Client: The target is ATP synthase subunit delta from Chloroflexota: MASSVIKRYGKAILDIAVEKNNKEIWIDNFRNSKDVMSDEDLKSFLISPEVPNSEKYKSINTLFTGFDKLFINFLKVLITKGQVNFYEGIMNEFFDQNQISEGKVSATITSFVDLSKAQEVEIIKKICEVFEVDDVDINKKLDKSILGGYIIKVGDTIIDCSTKNKLNDLQDHLLRSTAL

The starting nanobody is: EVQLVESGGGVVQPGGSLRLSCAASGFTFKFFDMYWYRQAAGIERELIASIDSYGDTNYVDSVKGRFTISRDNSENTMYLQMNSLRAEDTGLYYCARSPRPFSPVYYPPPPGSLYWGQGTLVTVSS

Consultant: Every structure and change in binding described here is a prediction, not a measurement.

Client: What about the nanobody mutant with K to R at position 30 and D to S at position 33?

Consultant: Neither CDR1 residue touches the target consistently. The pair is predicted to improve binding greatly, and this mutant becomes the parent for further substitutions. R30 only grazes target V36 and S33 has no partner, so contacts don't explain the gain.

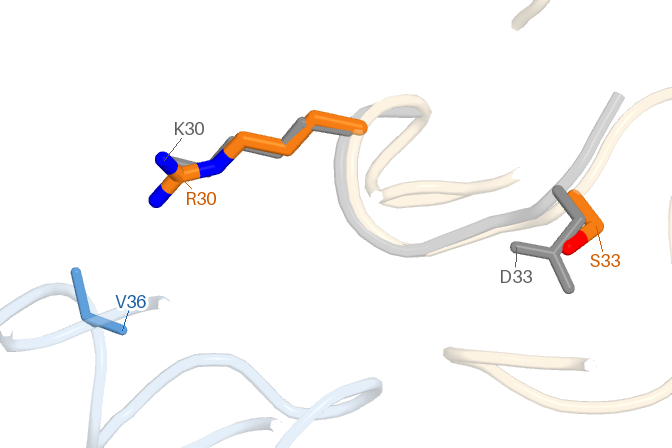
Substitutions to R30 and S33 near target V36, with old side chains gray, new ones orange and target residues blue. Here and below, any dashes link polar atoms that lie close in one sampled model; only those that persist from model to model count as bonds in the text.

Client: And F to K at position 31 with Y to S at position 54?

Consultant: F31 in CDR1 rests against target D39 and L42, and Y54 in CDR2 against target K58 and T62. The mutant is far inferior by the score. It has no reliable placement, plausibly because two aromatic surfaces disappear.

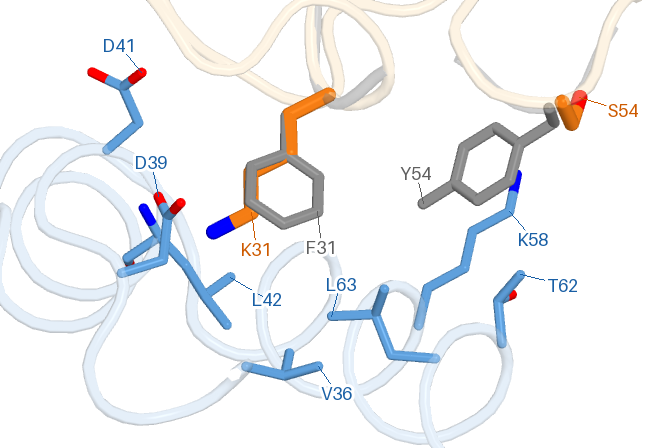
Substitutions to K31 and S54, overlaid on the parent's pose near target D39, L42, K58 and T62.

Client: What does P to F at position 104 do?

Consultant: This CDR3 proline makes no lasting contact. The modelled interface improves, giving a new parent. F104 lies against target E55 and K58, probably covering their hydrocarbon stems, though binder R100 leaves target V51.

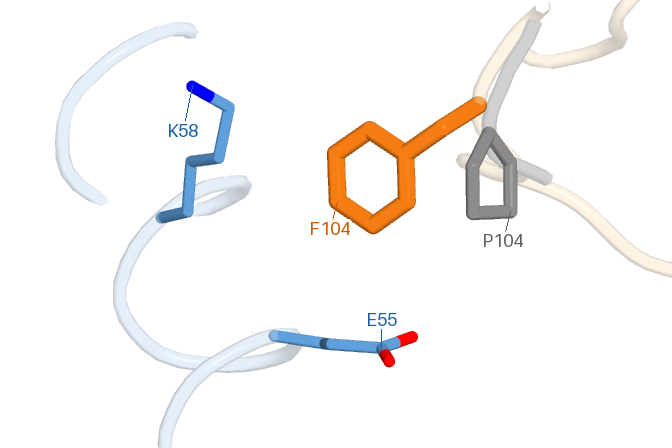
Substitution to F104 beside target E55 and K58.

Client: How about F to Y at position 31?

Consultant: F31 sits against target D39, L42 and L63. Tyrosine is predicted to impair binding. It keeps those neighbours, so its hydroxyl may be poorly accommodated beside the leucines.

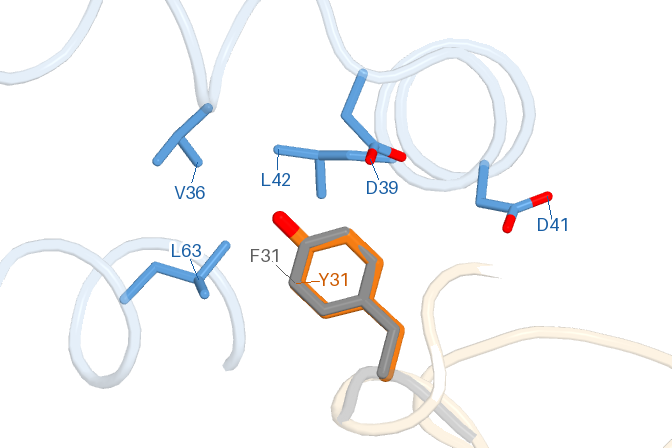
Substitution to Y31 beside target D39, L42 and L63.

Client: Take F to I at position 27, T to V at 28, R to S at 100 and F to R at 102.

Consultant: In CDR1, F27 brushes target D41, and T28 hydrogen-bonds to D39 and D41. In CDR3, R100 forms a salt bridge with target E55, and F102 nestles against target L42, F45, S59 and L63. The modelled interface deteriorates sharply, leaving no dependable pose. Lost polar bonds and a charge in a hydrophobic patch could both contribute.

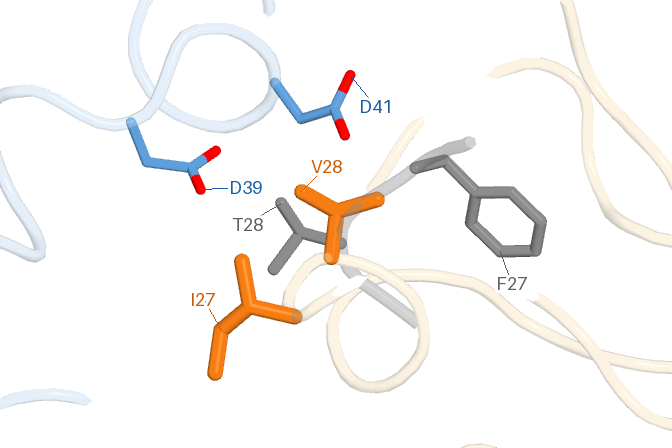
Substitutions to I27 and V28, overlaid on the parent's pose near target D39 and D41.

Client: And S to A at position 53, R to K at 100, V to A at 105 and P to L at 111?

Consultant: Of these, only R100 engages the target, at E55. This mutant is inferior by the score. K100 lacks the salt bridge and skims target V51, while A53 skims target T62. Binder F31 gains target V36, but T28 loses its packing against D39 and hydrogen bonds to D41. The lost bonds may outweigh the additions.

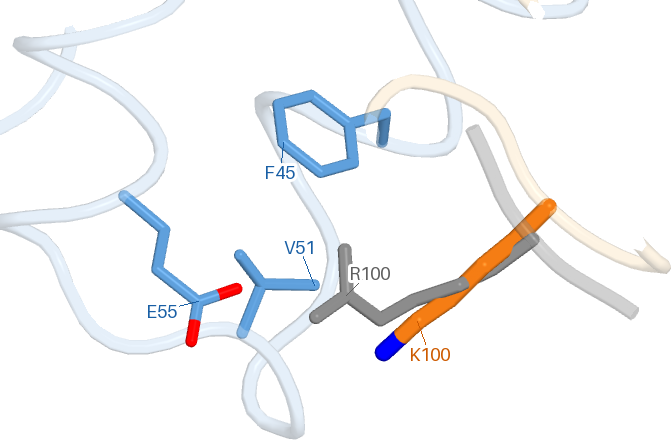
Substitution to K100 near target F45, V51 and E55.

Client: What about R to K at position 30, F to L at 31, P to K at 99 and Y to P at 106?

Consultant: R30 grazes target V36 and L63, F31 meets D39, L42 and L63, and the two CDR3 residues lack partners. The combination is predicted to impair binding severely. K30 leans on target L63 and L31 keeps the ring's neighbours, but T28 again loses its D39 packing and D41 bonds, a possible cause.

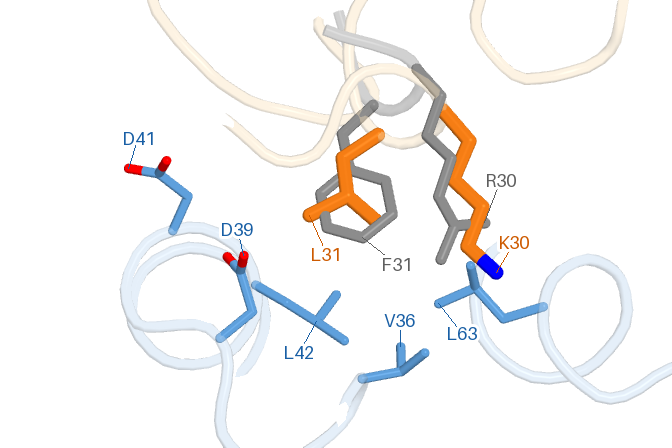
Substitutions to K30 and L31 near target V36, D39, L42 and L63.

Client: How do F to P at position 104 and P to G at position 108 fare?

Consultant: F104 covers target E55 and K58, while P108 has no regular contact. The modelled interface deteriorates. Neither new residue engages the target, although binder R100 regains V51. Losing the ring probably undoes its earlier benefit.

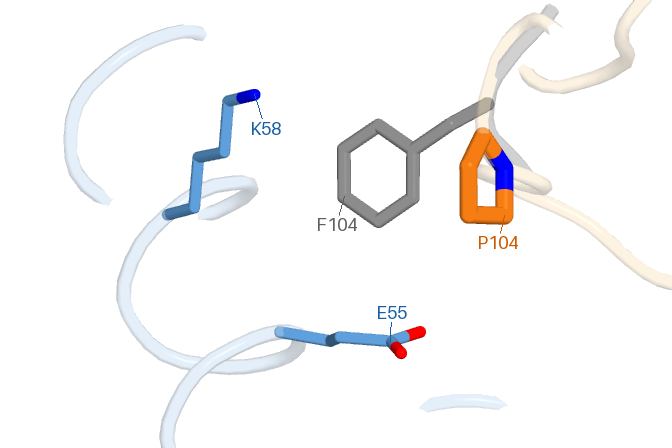
Substitution to P104 near target E55 and K58.

Client: And Y to I at position 54?

Consultant: Y54 lies along target K58 and T62. By the score, isoleucine is far inferior. It scarcely reaches T62, and binder F104 loses K58 too, suggesting that the tyrosine helps hold that lysine in place.

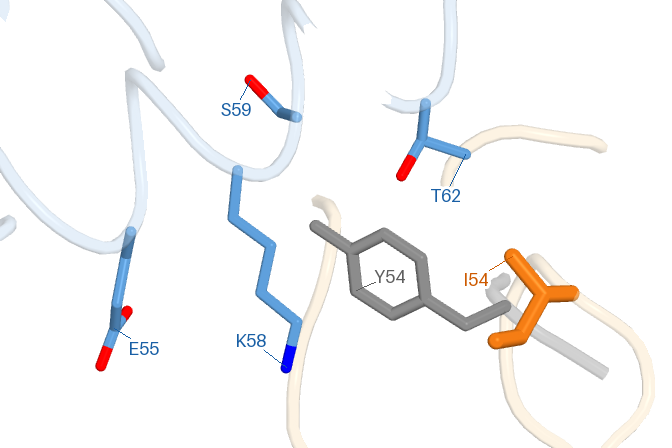
Substitution to I54 near target K58, S59 and T62.

Client: Consider R to Y at position 30, F to V at 31, Y to F at 54 and F to I at 104.

Consultant: R30 brushes target V36 and L63, F31 meets D39, L42 and L63, and Y54 and F104 span target E55, K58 and T62. The set is predicted to impair binding heavily. No trustworthy pose emerges, perhaps because several aromatic contacts change together.

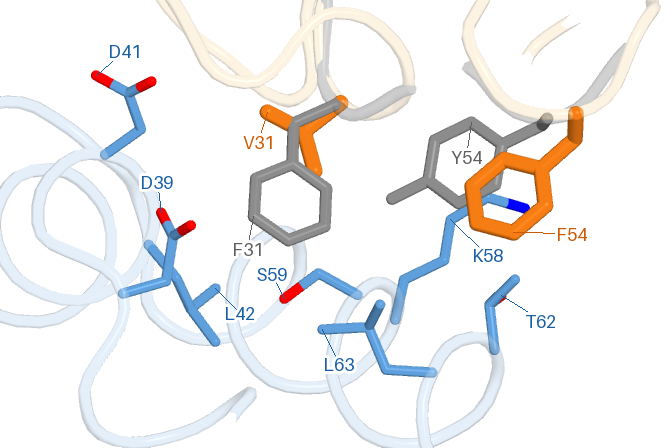
Substitutions to V31 and F54, overlaid on the parent's pose near target D39, L42, K58 and T62.

Client: What does P to L at position 101 do?

Consultant: This CDR3 proline rests on target D41 and F45. The modelled interface deteriorates drastically, with no convincing placement. Proline's rigidity probably positions its neighbours R100 and F102.

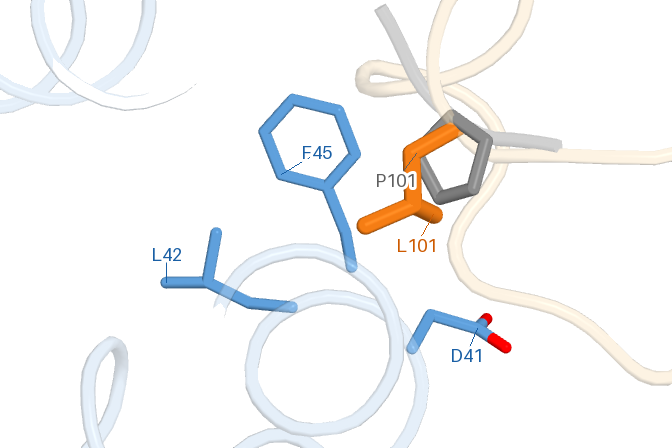
Substitution to L101, overlaid on the parent's pose near target D41, L42 and F45.

Client: And S to V at position 103 with P to L at position 111?

Consultant: Neither CDR3 residue has a stable partner. The mutant is about level by the score, so the parent stays. Binder R100 picks up target V51, but the new side chains remain unengaged, which may explain the tolerance.

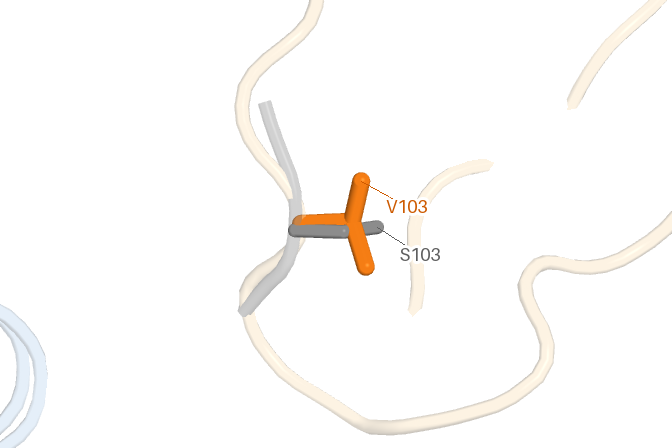
Substitution to V103, with no target residue close enough to draw.

Client: How about N to Y at position 58 and R to E at position 100?

Consultant: N58 in CDR2 makes no persistent contact, while R100 pairs with target E55. These substitutions are predicted to impair binding greatly. The pose becomes uncertain. Repulsion between E100 and target E55 is plausible, though its effect isn't isolated.

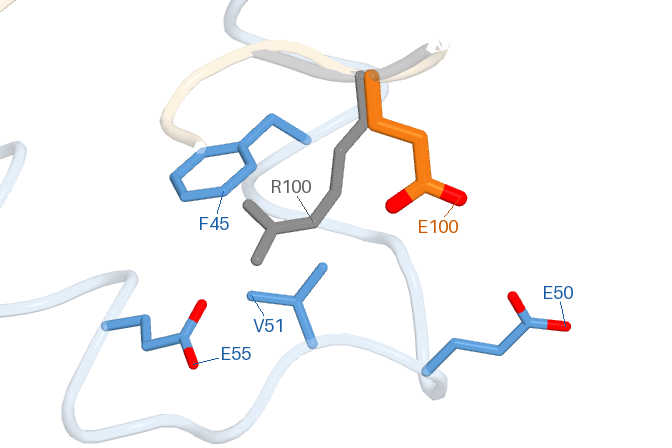
Substitution to E100, overlaid on the parent's pose near target E50, V51 and E55.

Client: What of S to A at position 53, S to V at 103, Y to S at 106 and P to R at 108?

Consultant: None of these CDR2 and CDR3 residues holds a target contact. The mutant is superior by the score and becomes the parent. The replacements also lack partners, while binder R100 gains target V51 and F102 loses target L42. The contacts offer no clear explanation.

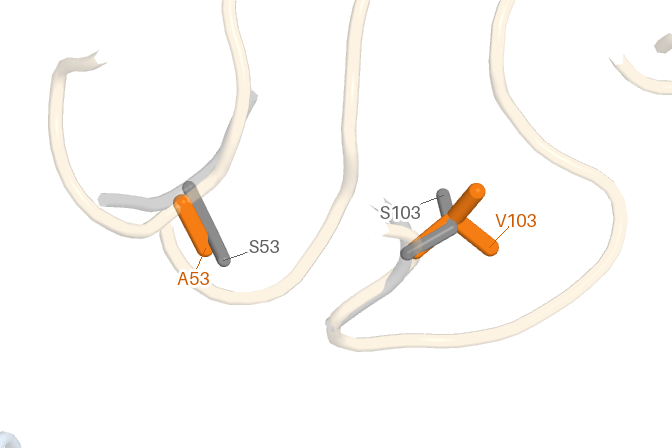
Substitutions to A53 and V103, with no target residue close enough to draw.

Client: And T to Y at position 28 with F to Y at position 31?

Consultant: T28 hydrogen-bonds to target D39 and D41, and F31 meets D39, L42 and L63. The modelled interface deteriorates severely. Y28 merely rests on D39, Y31 trades L42 for target V36, and binder Y54 loses a hydrogen bond to the backbone of target S59. Both substitutions may hurt, since Y31 alone is unfavorable and Y28 forfeits threonine's bonds.

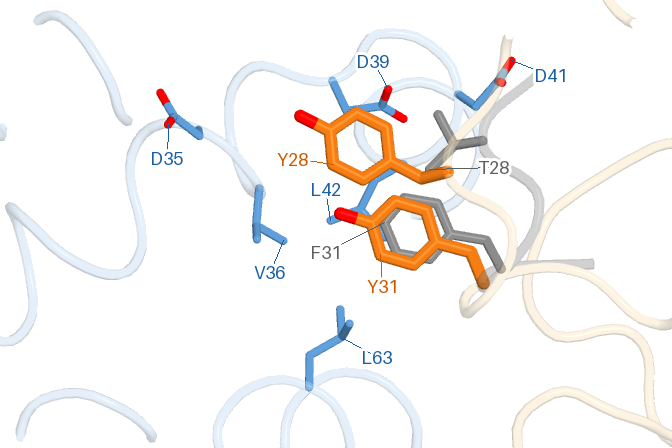
Substitutions to Y28 and Y31 near target V36, D39, D41 and L42.

Client: Which design is best overall?

Consultant: The one carrying R30, S33, A53, V103, F104, S106 and R108, which is far superior to the start by the score and has a confidently modelled interface: EVQLVESGGGVVQPGGSLRLSCAASGFTFRFFSMYWYRQAAGIERELIASIDAYGDTNYVDSVKGRFTISRDNSENTMYLQMNSLRAEDTGLYYCARSPRPFVFVSYRPPPGSLYWGQGTLVTVSS

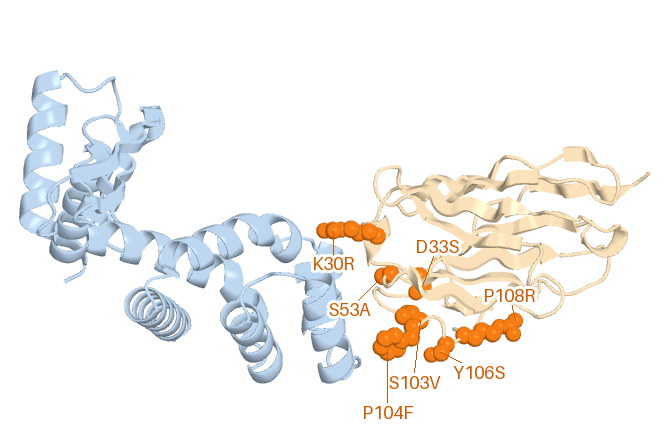
The final complex, with the target pale blue, the binder pale orange and side chains differing from the start as orange spheres.

Client: What does this target want from a binder?

Consultant: The predictions favor a small hydrogen-bonding threonine at binder position 28, facing target D39 and D41, with binder F32 also against D41. They favor phenylalanines at 31 and 102 on the target's hydrophobic patch of L42, F45 and L63. Tyrosine at 54 and phenylalanine at 104 cover the target's helical surface from E55 to T62. Arginine at 100 complements target E55, and proline at 101 sits against target D41 and F45.

The evidence is most direct at 31, 54, 101 and 104, where single substitutions isolate the effect. The predictions argue against adding a hydroxyl at 31, removing the rings at 54 or 104, or putting leucine at 101. Combined substitutions also caution against disturbing T28's bonds, reversing the charge at 100 or putting a charge at 31 or 102.